A lysine projecting from a helix marks the site where this antibody Fv meets the divalent-cation tolerance protein CutA of Escherichia coli. Alanines and acidic residues flank it, and a histidine, a proline and a tyrosine from another stretch of the chain lie nearby.

Target sequence: MLDEKSSNTASVVVLCTAPDEATAQDLAAKVLAEKLAACATLIPGATSLYYWEGKLEQEYEVQMILKTTVSHQQALLECLKSHHPYQTPELLVLPVTHGDTDYLSWLNASLR

Starting design: VH: EVTLKESGPALVKPTQTLTLTCTFSGFSLSRRSFHAGWIRQPPGKALEWLANIRGADDKYYNPSLKNRLTISKDTSKNQVVLTMTNMDPVDTATYYCARLRVQHFDVWGQGTMVTVSS VL: DIQMTQSPSSLSASVGDRVTITCLASEDIRHDLAWYQQKPGKAPKLLIYAALFLRSGVPSRFSGSGSGTDYTLTISSLQPEDFATYYCQQGYSVLLTFGGGTKVEIK

Folding the sequences together gives this model.
């Protein structure tokens, strides 16, 4: 049986981390001003653990969750990358497989 | 709290090379989010962007001054350095360093006045 | 280079007046615009970023608007501490440019 699909295949969530709340807010402001995302949720208090140049790093970051559509995702990723202070920022796209119809309608109406 | 302080000579003779330093307090230049620049302002005139430095070695210069400017960082001293060659009296200005966040300057130094005259 | 044309170059106003300052970019800068306030002998201070958003701590009488090439800074009710010079700055290009400034003077 194929997975449920329909109008929801047009929506995506983008994950992006920022070094602090002020930067997360600045990035969110930019992408909202350009109407590349309908919503940006900023979750402070993330601890990121990873190896960088051979060393284990621990960073306190803000997790950003941005909601947009497949048709806007490339422009959103390009905007986030070009404005992000990191050389290689986290930019991951997750498809929305299902969602509330009214919420998804609002999401699409908030974009260009 | 992040603060920036410019230092360098107050007086420079024409043709000499100017070296200015900007010392950061409360922010490490080794962080991945490091991004800073220099701006100058001749007396009574508008602000003019000179150069930016980001991360390890991404550097950008005002095209009208590109051959005269060098920007660098000294992580051990937590300083950003600007060098400007072949100074001329028209280069008399207050020189500011500032931190860039995203695409705007959110923290500025007090500025240092540099006069170029014989 | 992206040229930023700021107008007027100066204006006189009274406390309580609504003041508007405009900034015209030579090409679409997609809201990558900041507004700064500068008082004599002091460094500039950021007021507005991404064309529309107030920096934390800036009074709500300041607002930014516009898109494309045309941007506006508005002070809804001018206060004594607002007499200063205002600059716009584009950040769309990695080669940053400032407007020529607008001096706001007491009438």
């Amino acid at each position: 049986m194929l997975d449920e699909k329909s109008s929801n295949t047009a929506s995506v969530v983008v994950l992006c981390t920022a070094p602090d709340e002020a930067t997360a807010q600045d990035l969110a402001a930019k992408v909202l001003a350009e109407k590349l995302a309908a919503c940006a949720t900023l979750i402070p208090g993330a601890t990121s653990l990873y190896y960088w140049e051979g060393k284990l790093e621990q960073e306190y970051e803000v997790q950003m969750i941005l909601k947009t559509t497949v048709s806007h995702q490339q422009a959103l990723l390009e905007c986030l990358k070009s404005h992000h202070p990191y050389q290689t920022p986290e930019l991951l796209v997750l498809p929305v497989t299902h969602g509330d119809t009214d919420y998804l309608s609002w999401l699409n109406a908030s974009l260009r | 709290e992040v603060t920036l302080k410019e230092s360098g000579p107050a007086l420079v003779k024409p043709t000499q090379t100017l070296t200015l330093t900007c010392t950061f307090s409360g922010f490490s230049l080794s962080r991945r989010s490091f991004h800073a620049g220099w701006i100058r302002q001749p007396p009574g005139k508008a602000l003019e962007w000179l150069a930016n430095i980001r991360g390890a070695d991404d550097k950008y210069y005002n095209p009208s001054l590109k051959n005269r400017l060098t920007i660098s960082k000294d992580t051990s001293k937590n300083q950003v350095v600007l060098t400007m060659t072949n100074m001329d009296p028209v280069d008399t200005a207050t020189y500011y360093c500032a931190r860039l966040r995203v695409q705007h300057f959110d923290v500025w130094g007090q500025g240092t006045m540099v006069t170029v005259s014989s | 280079d992206i040229q930023m044309t700021q107008s007027p170059s100066s204006l006189s106003a009274s406390v309580g007046d609504r003041v508007t300052i405009t900034c015209l970019a030579s090409e679409d800068i997609r809201h990558d615009l900041a507004w700064y306030q500068q008082k004599p002998g002091k460094a500039p201070k950021l007021l507005i970023y991404a064309a529309l958003f107030l920096r934390s701590g800036v009074p709500s009488r300041f607002s930014g608007s516009g898109s494309g090439t045309d941007y506006t800074l508005t002070i809804s009710s001018l206060q004594p501490e607002d007499f200063a010079t205002y600059y716009c700055q584009q950040g769309y290009s990695v080669l940053l440019t400032f407007g020529g400034g607008t001096k706001v003077e007491i009438k």

All structures and binding effects here are model predictions, and experiments could show otherwise. Binder residues carry H: for the heavy chain or L: for the light chain, and target residues have no prefix. Numbering is sequential along each chain and follows no antibody scheme. The baseline is the best design so far, initially the starting design.

The first mutant changes H:Arg32 to Leu and L:His31 to Asp. The arginine touches Tyr50 and Tyr86 and forms a salt bridge with Glu61, while the histidine rests on Ala33 and hydrogen-bonds to Glu34. The mutant is predicted to bind far more weakly. No reliable pose emerges, but an aspartate beside Glu34 plausibly introduces repulsion.

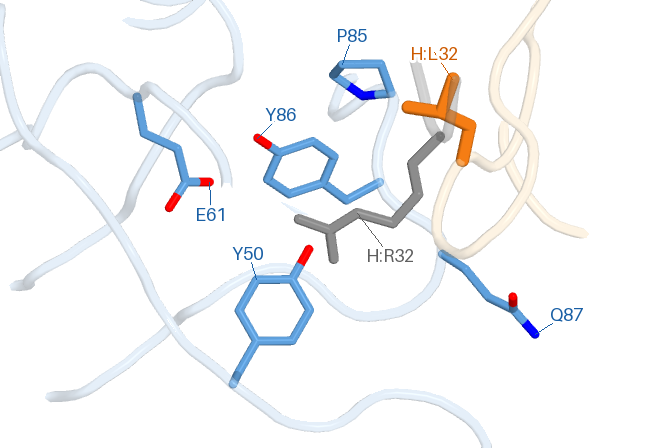
H:Arg32 to Leu near Tyr50, Glu61 and Tyr86, with the old side chain gray, the new one orange and target residues blue. Only one of the repeated predictions is pictured each time, with dashes for its possible hydrogen bonds; the text goes by what most predictions agree on, which may be fewer bonds.

The next mutant changes L:Arg30 to Lys and L:His31 to Glu. The arginine's backbone hydrogen-bonds to Lys30, beside the histidine's contacts with Ala33 and Glu34. This pair is computed to be strongly unfavorable, and its placement is uncertain. Since lysine conserves the charge, suspicion again falls on an acid facing Glu34.

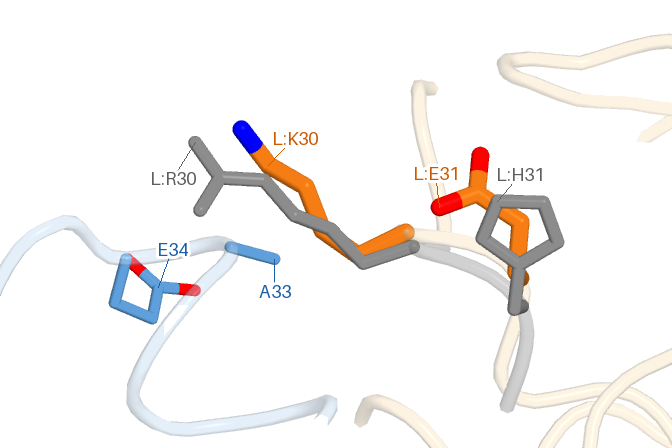
L:Arg30 to Lys and L:His31 to Glu near Ala33 and Glu34, with the old binder laid onto the new pose.

L:Arg30 to His is combined with L:Leu52 to Ala, affecting residues that touch Lys30 and Ala33, respectively. Predicted binding is weaker. The histidine keeps the backbone hydrogen bond, but the alanine falls short of Ala33, so lost nonpolar packing is the likelier cause.

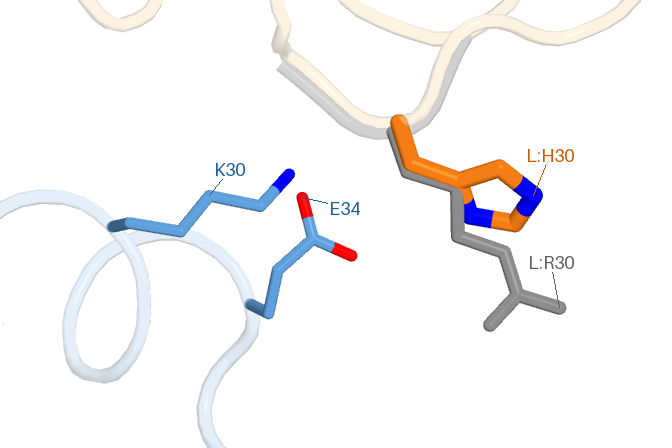
L:Arg30 to His beside Lys30 and Glu34.

H:His35 to Gln and H:Ala56 to Gly alter two residues with no consistent target contact. The result is computed to be slightly favorable, and both enter the baseline. The glutamine lies against Pro85, the glycine grazes Gln87, and L:Ala50 meets Ala29. This added packing may outweigh lost contacts with Tyr50 and Thr23.

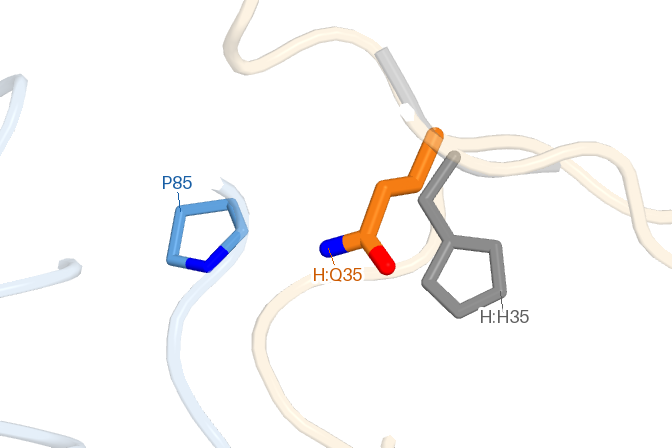
H:His35 to Gln beside Pro85.

H:Asp57 to Gly accompanies L:Arg30 to His. The aspartate has no steady partner; in this baseline the arginine bonds to Lys30, pairs with Glu34 and sits near the like-charged Arg112. Predicted binding is essentially unchanged, and neither substitution is kept. The histidine retains only the backbone bond, so lost attraction and relieved repulsion may cancel.

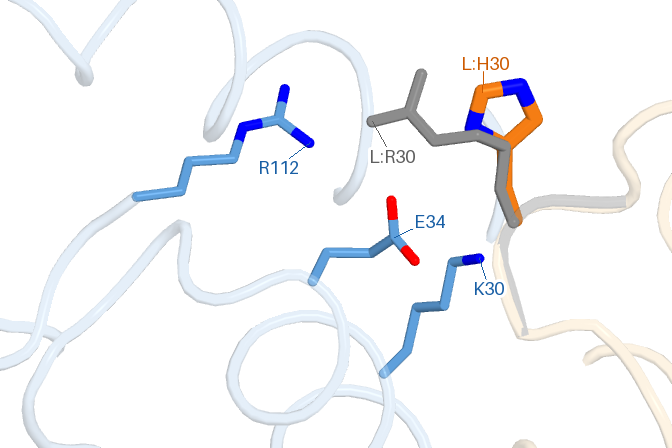
L:Arg30 to His with Lys30, Glu34 and Arg112.

L:Arg30 to Leu and L:His31 to Phe replace the pair contacting Lys30, Ala33 and Glu34. The mutant is predicted to bind much more weakly and has no dependable pose. Neither new side chain can hydrogen-bond to Glu34, which may leave that carboxylate without a partner.

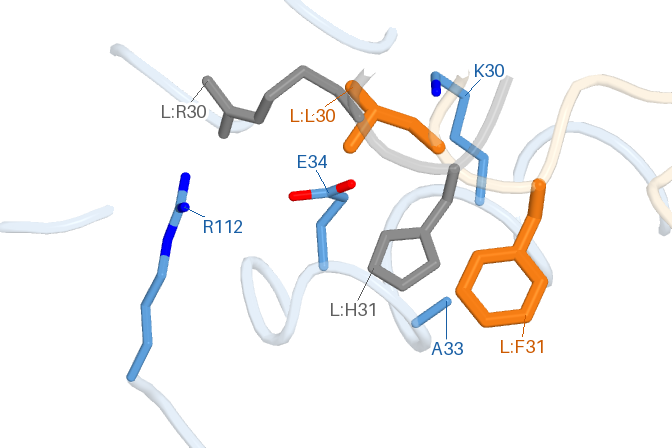
L:Arg30 to Leu and L:His31 to Phe among Lys30, Ala33, Glu34 and Arg112.

Another mutant changes H:Gln103 to Leu and L:Tyr49 to Thr. The glutamine rests against His83, and the tyrosine against Asp26 and Ala29. The computed effect is neutral, so the baseline stands. The new residues only brush His83 and Asp26, while H:Arg32 trades its Glu61 salt bridge for a hydrogen bond to Tyr50. Neither replaced side chain appears essential.

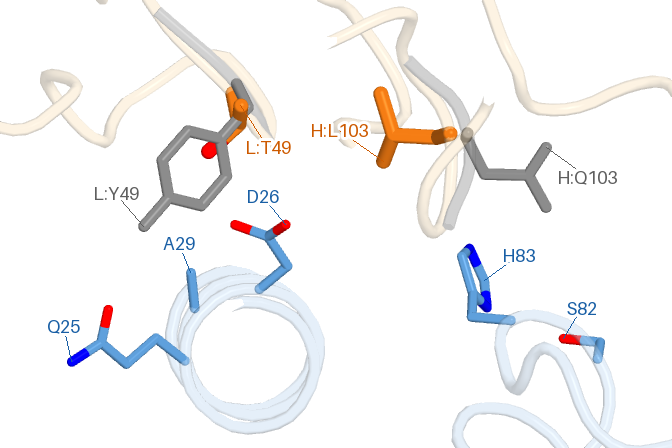
L:Tyr49 to Thr and H:Gln103 to Leu near Asp26, Ala29 and His83.

L:Arg30 to Tyr and L:Tyr49 to Arg exchange side chains between the position at Lys30 and Glu34 and the one at Asp26 and Ala29. The exchange is computed to be unfavorable. The tyrosine lies on Ala33 and Glu34 without the Lys30 bond, and the new arginine forms a salt bridge with Asp26. The pose shifts and H:Arg101 loses its own bridge to Asp26, suggesting that the two arginines compete.

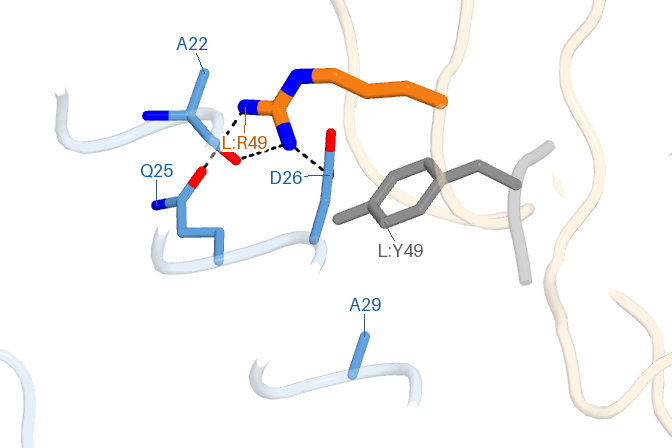
L:Tyr49 to Arg with Ala22, Gln25, Asp26 and Ala29.

H:Gly55 to Tyr is paired with L:Asp32 to His. The glycine skims Pro85, whereas the aspartate forms a salt bridge with Lys30 and a hydrogen bond with His83. This mutant is predicted to bind more weakly. The tyrosine finds no stable contact, and the histidine hydrogen-bonds to Lys30 and Glu34. Those bonds probably cannot replace a negative charge beside the lysine.

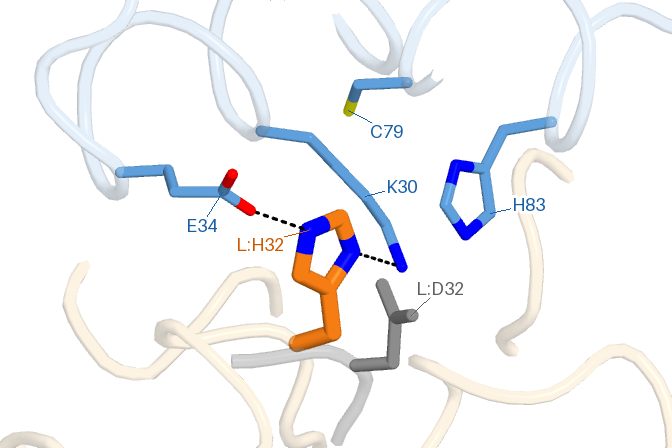
L:Asp32 to His near Lys30, Glu34 and His83.

H:Arg32 to Met and L:Arg30 to Lys replace one arginine that contacts Glu61 and Tyr86 and another that contacts Lys30 and Glu34. Little change in binding is predicted, and the baseline is retained. Both salt bridges disappear, but the methionine still lies against Tyr86 and the lysine keeps the backbone bond. A long, flexible side chain may therefore matter more than charge at H:32.

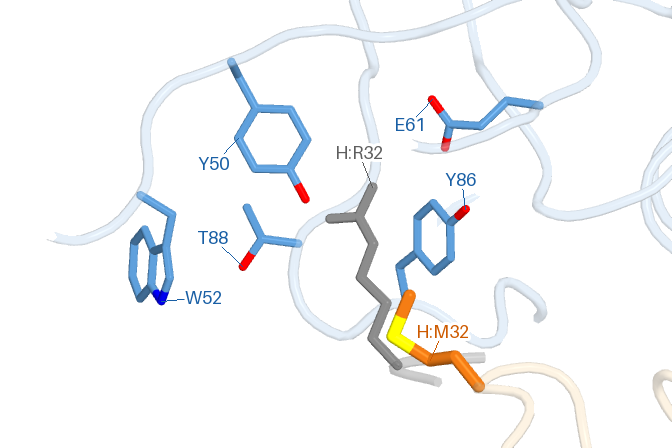
H:Arg32 to Met near Tyr50, Glu61 and Tyr86.

H:Gly55 to Tyr is next combined with L:Arg30 to His. The glycine lightly touches Pro85, and the arginine engages Lys30 and Glu34 near Arg112. The mutant is predicted to bind more tightly and becomes the baseline. The histidine keeps the Lys30 bond and hydrogen-bonds to Glu34, while the tyrosine has no steady contact. Elsewhere, hydrogen bonds form to Tyr86 and Ala22, and one to Asp26 is lost. Earlier mutants with this histidine show no gain, so the tyrosine may help indirectly, though the contacts do not show how.

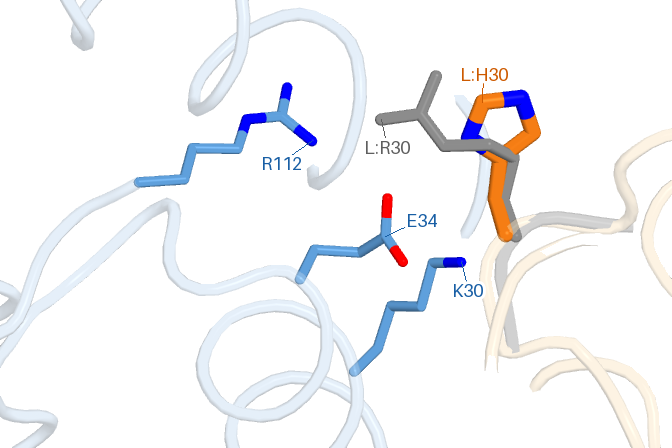
L:Arg30 to His beside Lys30, Glu34 and Arg112.

H:Tyr55 to Arg and L:Arg55 to Tyr change two residues without stable target contacts. The computed effect is probably unfavorable, and neither is kept. The new arginine reaches His84 and Pro85, but other heavy-chain contacts with Pro19, Asp20 and Asp26 vanish, perhaps offsetting that gain.

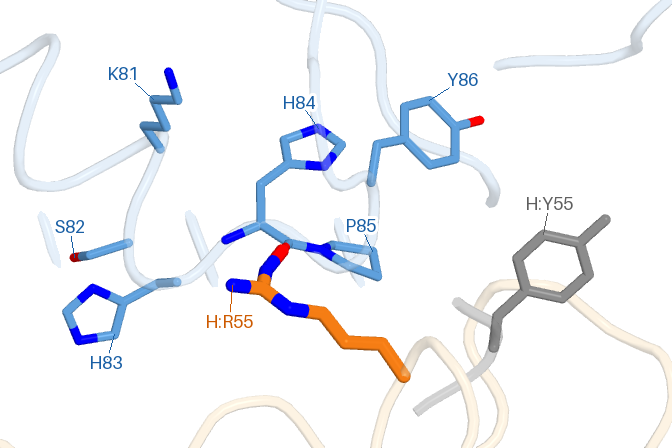
H:Tyr55 to Arg near His84 and Pro85.

H:Arg31 to Ser and H:Asp57 to Gly replace a salt-bridge partner of Asp20 and a residue with no regular contact. Slightly tighter binding is predicted, and both substitutions join the baseline. The serine only grazes Asp20 and the glycine gains no partner, so the contacts leave the improvement unexplained.

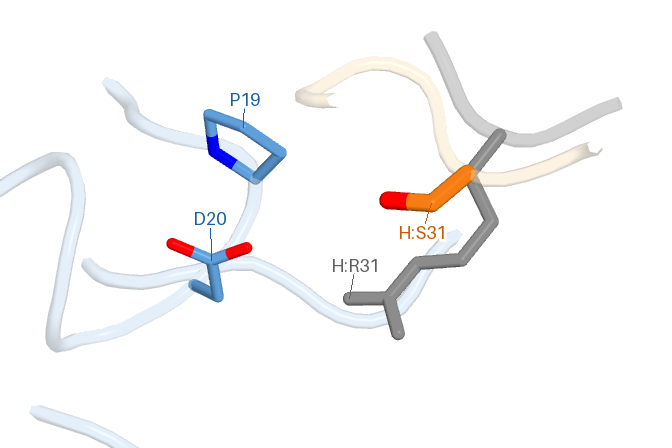
H:Arg31 to Ser beside Pro19 and Asp20.

L:His30 to Arg comes with L:Val94 to Thr. The histidine now makes only its backbone bond to Lys30, and the valine has no lasting contact. The pair is computed to be neutral and is not adopted. Arginine restores both the Glu34 salt bridge and the proximity to Arg112, which again may balance.

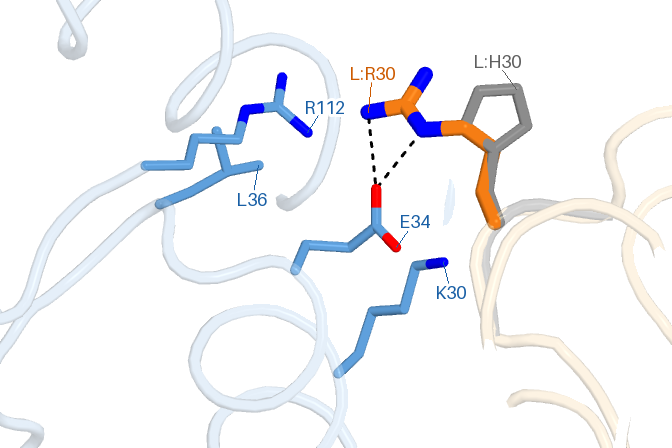
L:His30 to Arg with Lys30, Glu34 and Arg112.

H:Arg32 to Val is joined by L:Tyr49 to Lys. Here the arginine bridges to Glu59 and Glu61 and both packs against and hydrogen-bonds to Tyr86; the tyrosine touches Ala29. The mutant is predicted to bind far more weakly, with no trustworthy pose. Short, branched valine probably cannot reach the arginine's partners, although the lysine may also contribute.

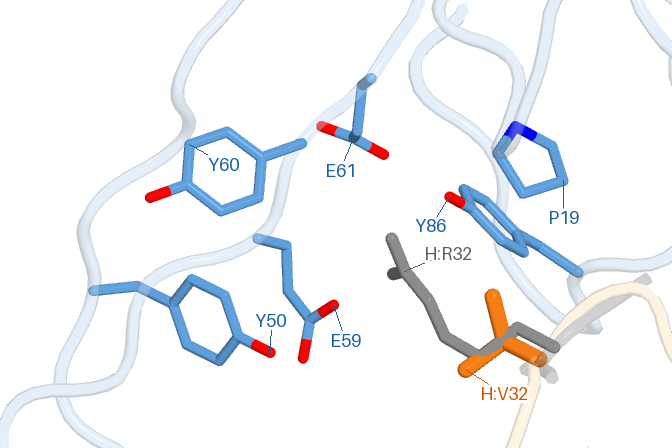
H:Arg32 to Val near Glu59, Glu61 and Tyr86.

A further mutant changes H:Ser33 to Leu and H:Gln103 to Ser. The original serine sits against Pro19 and hydrogen-bonds to Asp20, while the glutamine just reaches His83. The combination is computed to be highly unfavorable. Its contacts cannot be assigned reliably, but leucine lacks the hydroxyl and may be too bulky beside Pro19.

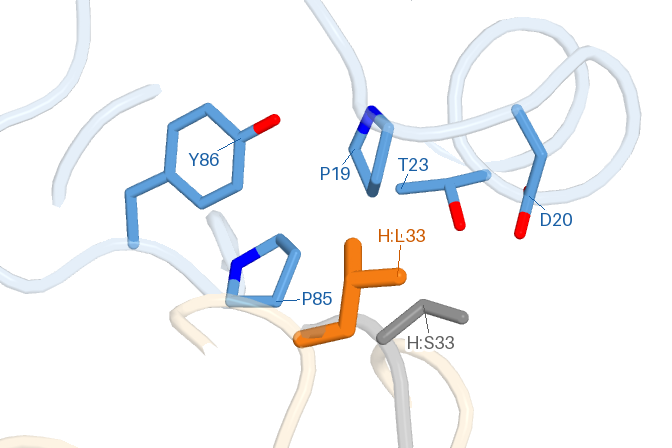
H:Ser33 to Leu near Pro19, Asp20 and Pro85.

H:Tyr55 to Gly and H:Gln103 to Gly remove one side chain without steady contacts and one that brushes His83. Predicted binding weakens. Neither glycine holds the target, and so little contact is lost that greater loop flexibility is a plausible explanation.

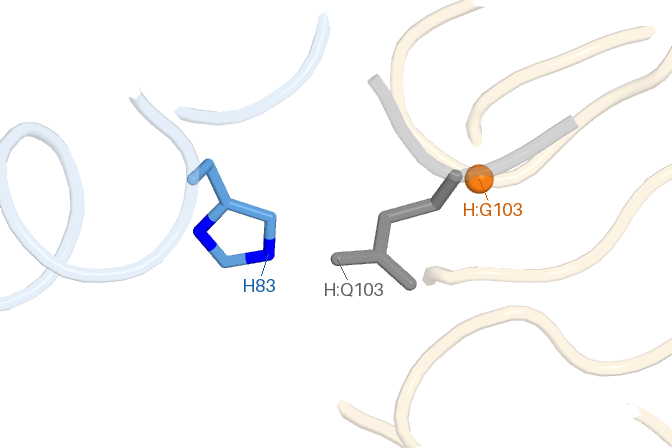
H:Gln103 to Gly beside His83.

L:His30 to Arg is paired with L:Ser93 to Asn. The histidine bonds to Lys30 through its backbone, and the serine has no settled contact. Binding is predicted to stay about the same, leaving the baseline in place. The arginine regains the Glu34 salt bridge and the asparagine finds no partner, suggesting that this bridge adds little.

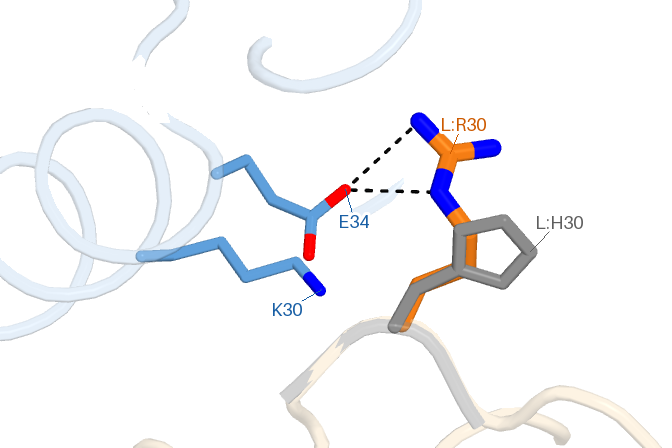
L:His30 to Arg beside Lys30 and Glu34.

The best design overall is: VH: EVTLKESGPALVKPTQTLTLTCTFSGFSLSSRSFQAGWIRQPPGKALEWLANIRYGGDKYYNPSLKNRLTISKDTSKNQVVLTMTNMDPVDTATYYCARLRVQHFDVWGQGTMVTVSS VL: DIQMTQSPSSLSASVGDRVTITCLASEDIHHDLAWYQQKPGKAPKLLIYAALFLRSGVPSRFSGSGSGTDYTLTISSLQPEDFATYYCQQGYSVLLTFGGGTKVEIK

It carries H:Arg31 to Ser, H:His35 to Gln, H:Gly55 to Tyr, H:Ala56 to Gly, H:Asp57 to Gly and L:Arg30 to His. It is predicted to bind far more tightly than the starting design, with moderate confidence in the modelled interface. The substitutions enter in pairs, so their individual contributions remain unresolved.

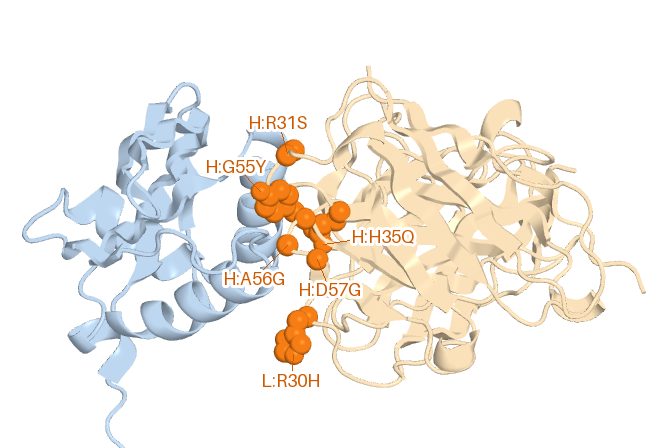
The final complex, with the target pale blue, the binder pale orange and side chains that differ from the start as orange spheres.

Against this target, the predictions favor a binder that matches the charged residues along the helix: an acid at L:32 for Lys30, histidine at L:31 for Glu34, and an undisturbed arginine at H:101 for Asp26. Nonpolar packing accompanies these, with L:Leu52 and L:Phe53 over Ala33 and Ala29, and H:Val102 against Leu27 and His83. The roles of H:101, H:102 and L:53 rest on contacts alone, since none is substituted. Beside the helix, the predictions favor a long, flexible residue at H:32 to reach Tyr86 and a small polar one at H:33 for Pro19 and Asp20. Tyrosine at H:55 appears useful despite lacking a steady contact, and L:30 accepts histidine, arginine or lysine, all of which preserve the backbone bond to Lys30.

With the caution that every mutant is a double, the predictions disfavor acidic or purely hydrophobic residues at L:31, loss of the charge at L:32, and truncation of L:Leu52. They also argue against branched aliphatic residues at H:32, bulk at H:33, a positive charge at L:49, and glycine at both H:55 and H:103. An added salt bridge does not by itself bring tighter predicted binding, particularly when it displaces an existing one.